The target is ParE, the toxin of the parDE type II toxin-antitoxin system from Bacillota.

Target sequence: MRIEISRQAEKDLAKIEMPIRKRIIKELLDLENSLAGKDIKKLKGEIDRWRLRVGDYHIIMTIDQDKVIILVLHIGHRREIYR

Starting nanobody, numbered sequentially along the chain: EVQLVESGGGLVQAGDSLRLSCTASGRFYSNYAFAWFRQAPGKEREFVSVISTHGGTTDYADSVRGRFSISADSAKNTVYLQMNSLKPEDTAVYYCAVMNPLLFYIPYDFNLKPHWGQGTQVTVSS

Folding the sequences together gives this model.
Amino acid sequence: MRIEISRQAEKDLAKIEMPIRKRIIKELLDLENSLAGKDIKKLKGEIDRWRLRVGDYHIIMTIDQDKVIILVLHIGHRREIYR
Amino acid sequence: EVQLVESGGGLVQAGDSLRLSCTASGRFYSNYAFAWFRQAPGKEREFVSVISTHGGTTDYADSVRGRFSISADSAKNTVYLQMNSLKPEDTAVYYCAVMNPLLFYIPYDFNLKPHWGQGTQVTVSS
Repeated sequence: MRIEISRQAEKDLAKIEMPIRKRIIKELLDLENSLAGKDIKKLKGEIDRWRLRVGDYHIIMTIDQDKVIILVLHIGHRREIYR
Repeated sequence: EVQLVESGGGLVQAGDSLRLSCTASGRFYSNYAFAWFRQAPGKEREFVSVISTHGGTTDYADSVRGRFSISADSAKNTVYLQMNSLKPEDTAVYYCAVMNPLLFYIPYDFNLKPHWGQGTQVTVSS
């Protein structure tokens, strides 16, 4: 499984302090190998929307089944991400 | 296992151009990036440039931006570093590396274990 970062998620990462950004990147690296033990939930009412939680941050992503790609759409603090 | 072979180093004068190449062989996964690092005598190895193999996304250290250009030929598993307007401070051993493209978003961390080449010497005289 391959992780790709959208342009919006790149902007989001740039706003995040380096210690947290490094933690998020390490979790995404682990996700390429395995979903096991990850705080991942499918979002209600949306097609192909998933949330990975890392500390106080939510990573919103999609899965392209044909290409075996996870696309990270945006990243934000959990109390500021409620869509 | 991946193997990296660098070539193209040499002795040149300030203002000259030089093109480095690095060919990757062996077994590695499709989602990777080529990077160039360099190490001058008495200094730590520093990031120079990176290119992702899928999107051609590139980045450069500020000290080389506008002078160096990275490119890849995915059919040959080869990355190139075109170095223009060379300066004496560009003198270093240049290393090719293969790394996960997600590492692009954080400072280089040797603990993430990129695959390294043996290095090629570039010397720029004034």

Every structure here is computed, and every binding outcome is a prediction drawn from those structures rather than a measurement.

## Mutant 1: L102I, Y105D, D109P

This mutant is predicted to lose strength against the baseline, our starting nanobody. In the baseline's CDR3 loop, Leu102 packs against the target's Ile3, Ile5, Leu28 and Leu29. Tyr105 lies against ParE's Ile5, Leu13 and Ile25 and hydrogen bonds to its Glu10, while Asp109 has no steady partner.

The mutant cannot be placed reliably on the target. Trading an aromatic ring for a negative charge beside Glu10 is a plausible cause, though the three mutations can't be separated.

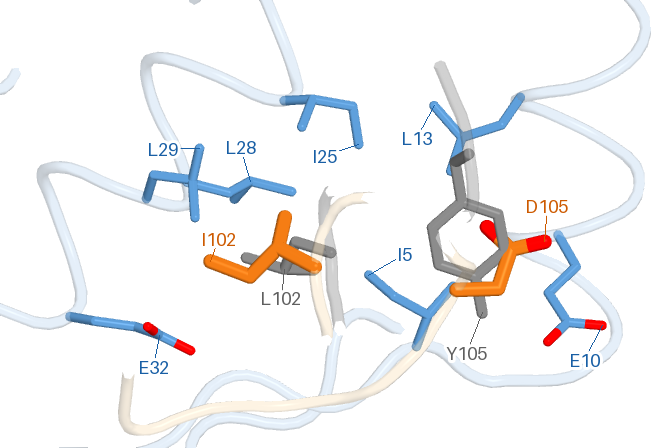
L102I and Y105D near ParE's Ile5, Glu10, Leu13 and Leu29, with old side chains gray, new ones orange and target residues blue. The close-ups each come from a single predicted structure, whose polar contacts are dashed; the description keeps to bonds found in a majority of the models.

## Mutant 2: D109Y

The predicted outcome of D109Y is a loss of binding. The binder's Asp109 has no steady contact to give up, yet tyrosine leaves the pose uncertain. Contacts don't explain this, but an acid may suit the nearby target lysines better than a bulky ring.

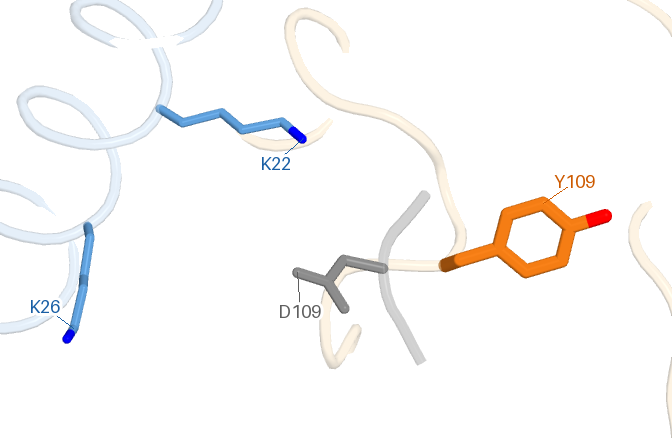
D109Y with ParE's Lys22 and Lys26.

## Mutant 3: Y29F, N31D, S52A, Y105L

Here the modelled bond with the target is weaker than in the baseline, and no dependable pose emerges. The binder's Tyr29 and Ser52 make no steady contacts, but its Asn31 and Tyr105 hydrogen bond to ParE's Glu32 and Glu10, respectively. Aspartate would likely repel Glu32, and leucine has no hydroxyl to offer Glu10. Either could contribute.

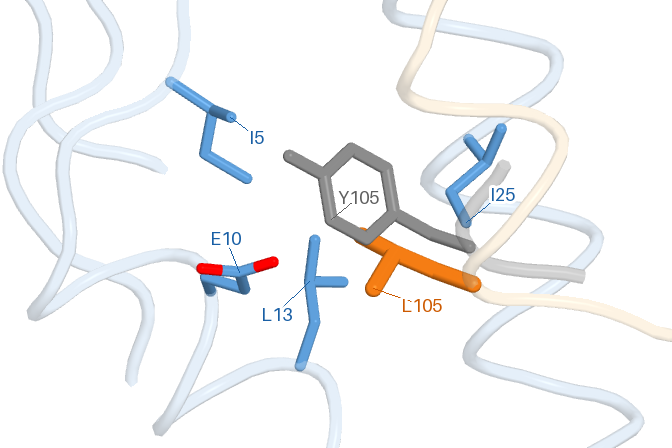
Y105L with ParE's Ile5, Glu10, Leu13 and Ile25.

## Mutant 4: N31R, G55R, N100H

The predicted interaction gains strength over the baseline. In CDR1, Arg31 trades the hydrogen bond to ParE's Glu32 for a salt bridge with its Glu4. In CDR2, where glycine had no steady contact, Arg55 forms a salt bridge with the target's Glu10 and a hydrogen bond to its Ile5 backbone. In CDR3, His100 keeps asparagine's contacts with ParE's Leu29 and Glu32 and adds packing against the latter.

Pairing with the target's acids seems to outweigh bringing the new arginines close to its Arg2 and Arg7, although no single mutation can claim the gain. The binder's Asp109 also now touches ParE's Lys22. All three mutations enter the baseline.

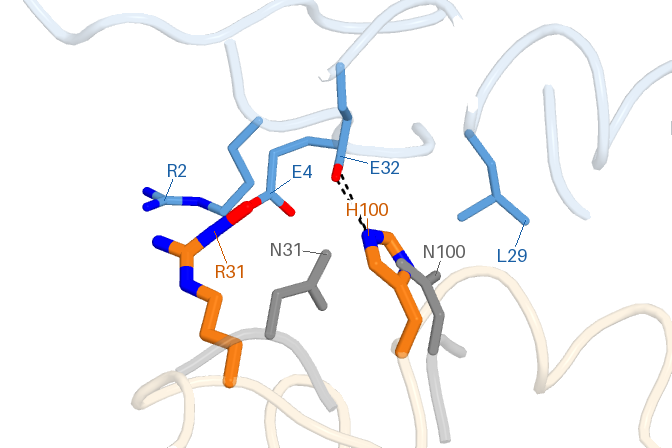
N31R and N100H with ParE's Arg2, Glu4, Leu29 and Glu32.

## Mutant 5: S30G

S30G brings a predicted gain in binding and is carried forward. Neither serine nor glycine at this CDR1 position has a steady target contact, so any explanation is indirect. Glycine's flexible backbone may help the loop position the neighbouring Arg31.

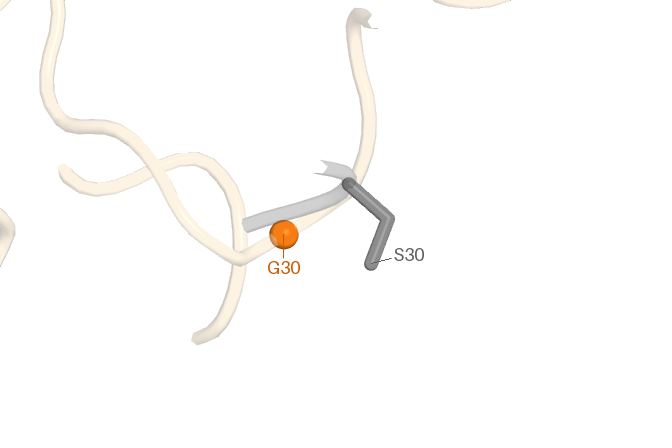
S30G, with no target residue close enough to draw.

## Mutant 6: R55Y, H100A, L102V, Y105N

In this mutant, the computed bond is far weaker than in the baseline, with no trustworthy pose. Four of the binder's contact residues change at once. Tyrosine cannot reproduce Arg55's salt bridge to ParE's Glu10, and alanine cannot make His100's hydrogen bond to its Glu32. Valine and asparagine also offer less hydrophobic surface than Leu102 and Tyr105. The losses probably compound.

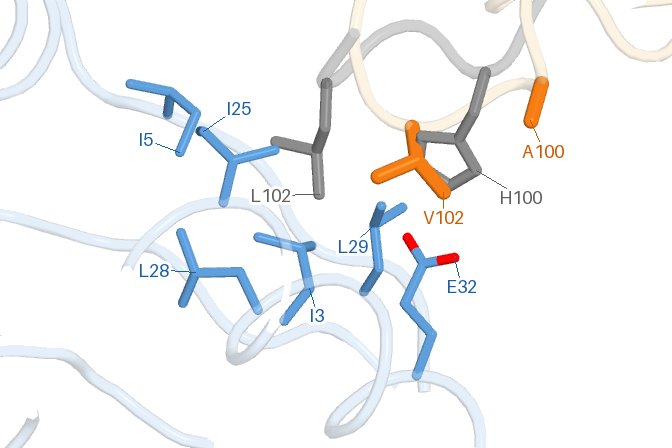
L102V and H100A with ParE's Ile3, Ile5, Leu28, Leu29 and Glu32.

## Mutant 7: D109E

The modelled interaction loses a great deal of strength against the baseline. The binder's Asp109 rests against ParE's Lys22, whereas glutamate finds no steady contact. Elsewhere, the binder's Ile106 loses the target's Met18 and Arg21, and its Arg55 stops packing on Glu10, though its Pro107 picks up Met18.

The charge is unchanged, so one extra carbon appears enough to disturb how the loop sits. Together with D109Y, this suggests the position needs a short side chain.

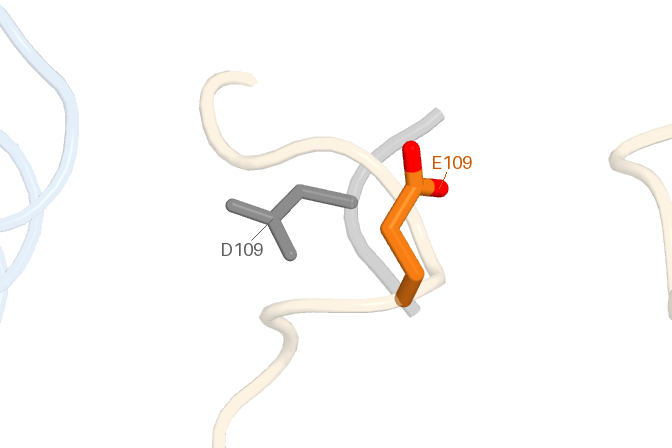
D109E, with no target residue close enough to draw.

## Mutant 8: F104Y, N111D

The expected outcome is a gain in binding, and both mutations join the baseline. Neither CDR3 position has a steady target contact before or after. Asp111 adds negative charge near ParE's Lys22 and Lys26, which could help at a distance, but its effect can't be separated from that of Tyr104.

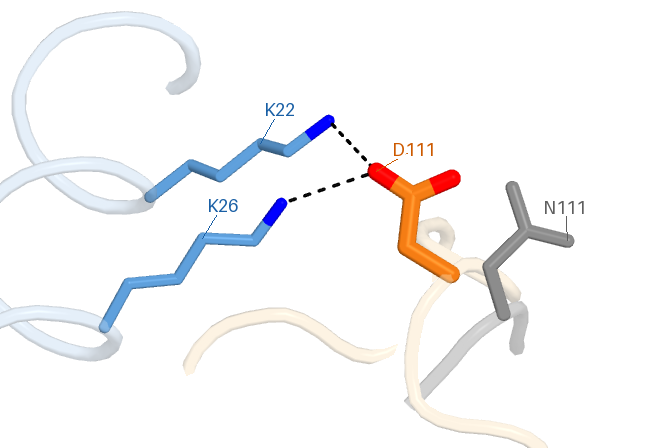
N111D with ParE's Lys22 and Lys26.

## Mutant 9: R31W, I106W

The predicted bond is much weaker than in the baseline. The binder's Trp31 touches ParE's Glu4 but cannot replace arginine's salt bridge. The binder's Ile106 fits against the target's Met18, Arg21, Lys22 and Ile25, while tryptophan keeps only Met18 and Lys22.

The neighbouring Tyr105 loses the target's Ile25 too, hinting that the large ring props CDR3 away from the helix. Both mutations may share the blame.

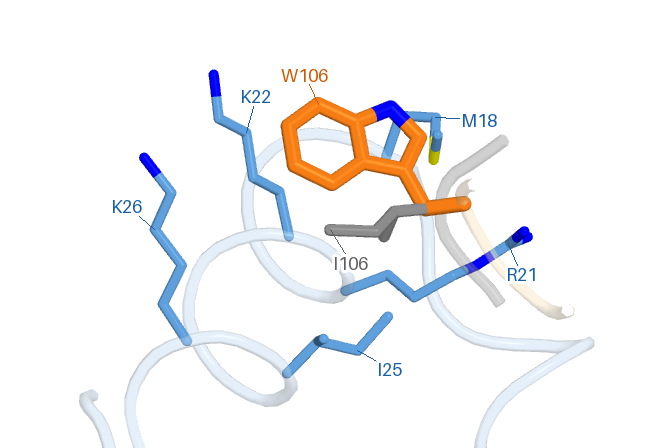
I106W with ParE's Met18, Arg21, Lys22 and Ile25.

## Mutant 10: L103V, Y105W, Y108W, L112I

This interaction is predicted to lose considerable strength against the baseline. The binder's Trp105 keeps much of tyrosine's packing and its backbone hydrogen bond to ParE's Arg21, and even reaches the target's Ala14. However, the hydrogen bond to Glu10 disappears.

Trp108 gives up tyrosine's contact with the target's Met18, and Val103 and Ile112 no longer graze its Leu29. The missing tyrosine hydroxyl at 105 is an appealing explanation, but only one of several.

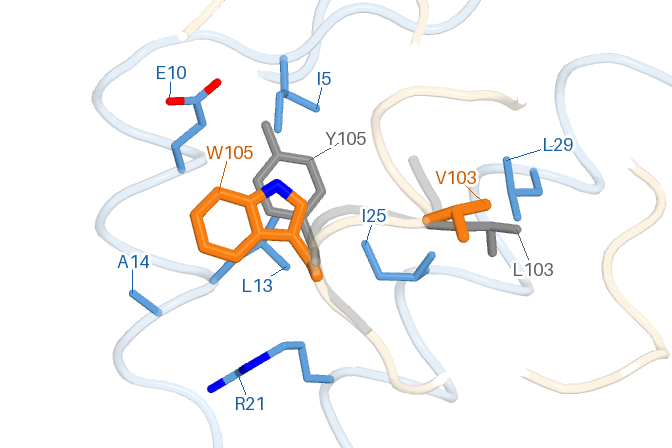
Y105W and L103V with ParE's Glu10, Leu13, Ala14, Ile25 and Leu29.

## Mutant 11: D111I

The computed outcome of D111I is a loss of binding. Isoleucine packs against ParE's Lys22, where the binder's Asp111 had no steady contact. The added contact evidently doesn't pay for the change, which suggests that negative charge is worth more than hydrophobic packing beside these lysines.

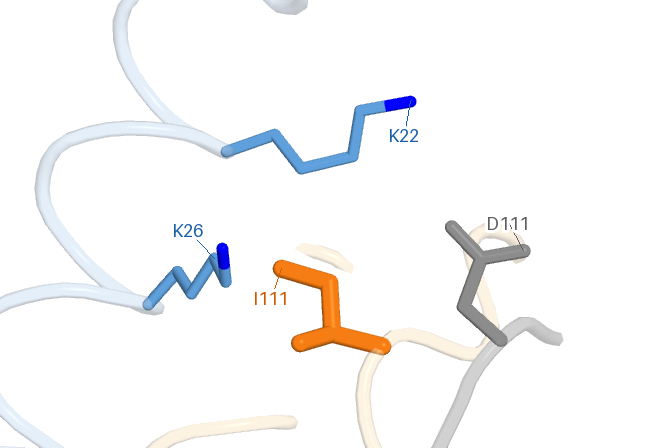
D111I with ParE's Lys22 and Lys26.

## Mutant 12: L102Y

With L102Y, the modelled bond is far weaker than in the baseline, and the binder has no reliable placement. Its Leu102 sits among ParE's Ile3, Ile5, Leu28 and Leu29, between a strand and a helix. Tyrosine is probably too long and polar for that space. Since this mutation comes alone, it directly shows how sensitive the position is.

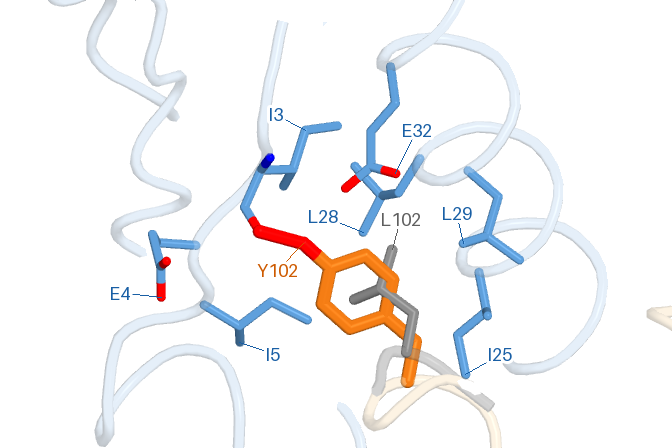
L102Y with ParE's Ile3, Ile5, Leu28 and Leu29.

## Mutant 13: H54R, P107A, Y108R, L112V

The predicted interaction gains strength over the baseline, and all four mutations are kept. In CDR2, His54 only brushes ParE's Glu4, whereas the longer, positively charged Arg54 forms a salt bridge with it.

The CDR3 changes add no contacts. Position 107 has no steady partner either way, Arg108 merely grazes the target's Met18 where tyrosine packed on it, and Val112 loses a faint touch on Leu29. The salt bridge is the likeliest source of the gain, though it isn't tested alone.

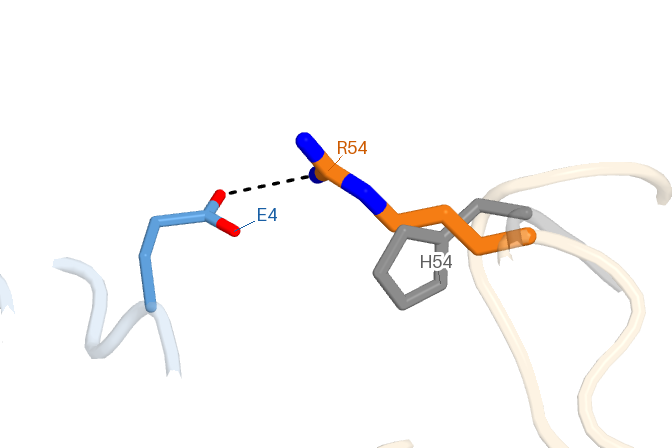
H54R with ParE's Glu4.

## Mutant 14: T53V, I106V

The predicted outcome is no real change in binding, so the baseline stays. The binder's position 53 has no steady contact as either residue. Its Val106 retains isoleucine's contacts with ParE's Met18, Arg21, Lys22 and Ile25, so a slightly smaller branched side chain seems sufficient.

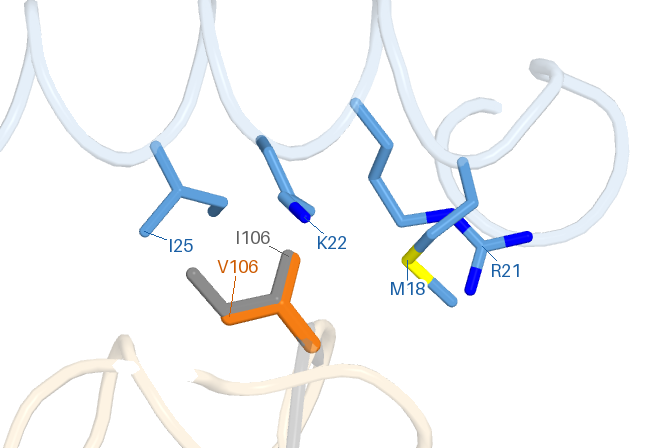
I106V with ParE's Met18, Arg21, Lys22 and Ile25.

## Mutant 15: L102I, I106N

The computed bond is much weaker than in the baseline, and no convincing pose is found. Isoleucine branches closer to the backbone than the binder's Leu102 and may fit poorly against ParE's Ile5, Leu28 and Leu29. Asparagine puts a polar amide where Ile106 covered the target's Met18 and Ile25. Either or both could be responsible.

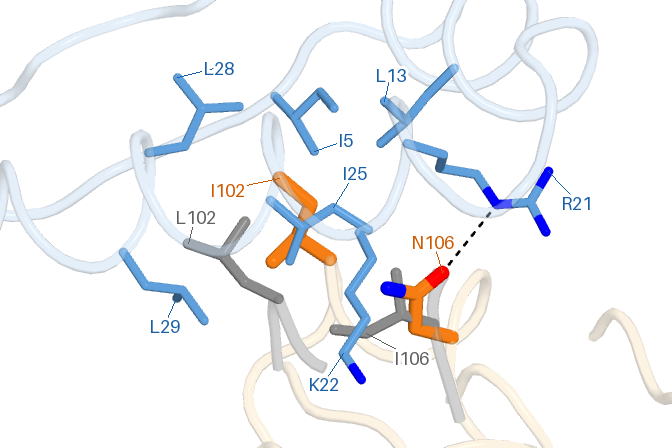
L102I and I106N with ParE's Ile5, Lys22, Ile25, Leu28 and Leu29.

## Mutant 16: F28N, Y29F, I106V

This interaction is predicted to keep about the strength of the baseline, which stays in place. The two CDR1 positions have no steady target contact before or after. The binder's Val106 again preserves isoleucine's packing along the ParE helix, supporting the idea that either residue suits it.

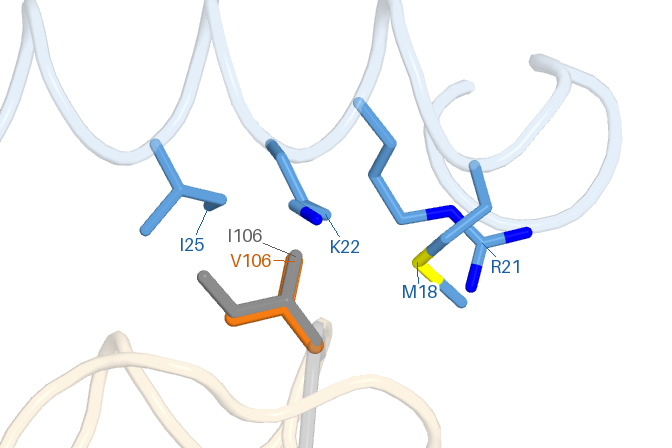
I106V beside ParE's Met18, Arg21, Lys22 and Ile25.

## What ParE wants from a binder

The best design is mutant 13, carrying S30G, N31R, H54R, G55R, N100H, F104Y, P107A, Y108R, N111D and L112V. It is predicted to bind far better than the starting nanobody, though its modelled interface is only moderately certain.

Final sequence: EVQLVESGGGLVQAGDSLRLSCTASGRFYGRYAFAWFRQAPGKEREFVSVISTRRGTTDYADSVRGRFSISADSAKNTVYLQMNSLKPEDTAVYYCAVMHPLLYYIARDFDVKPHWGQGTQVTVSS

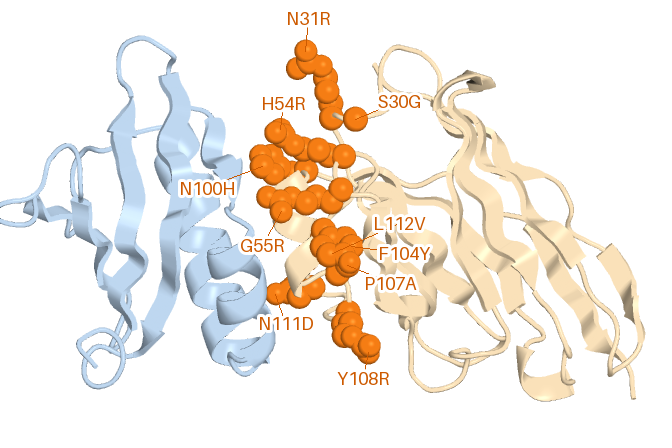
The final complex, with ParE pale blue, the nanobody pale orange and side chains that differ from the start as orange spheres.

The predictions favor keeping the hydrophobic core of CDR3. That means leucine at 102 for the pocket between ParE's strand and helix, tyrosine at 105 to pack and hydrogen bond to its Glu10, and isoleucine or valine at 106 against its Met18 and Ile25.

Around that core, they favor matching the target's charges. In the final model, the binder's Arg54 and Arg55 form salt bridges with Glu4 and Glu10, and its His100 hydrogen bonds to Glu32. Its Asp109 and Asp111 both pair with the target's Lys22. The binder's Arg31 no longer bridges to Glu4 and sits near ParE's Arg2, so its value is less clear.

The predictions argue against a bulky ring at 102, a larger side chain at 109 and a hydrophobic replacement for Asp111. Mutants that replace Tyr105, or put tryptophan or asparagine at 106, also fare poorly, though always alongside other mutations.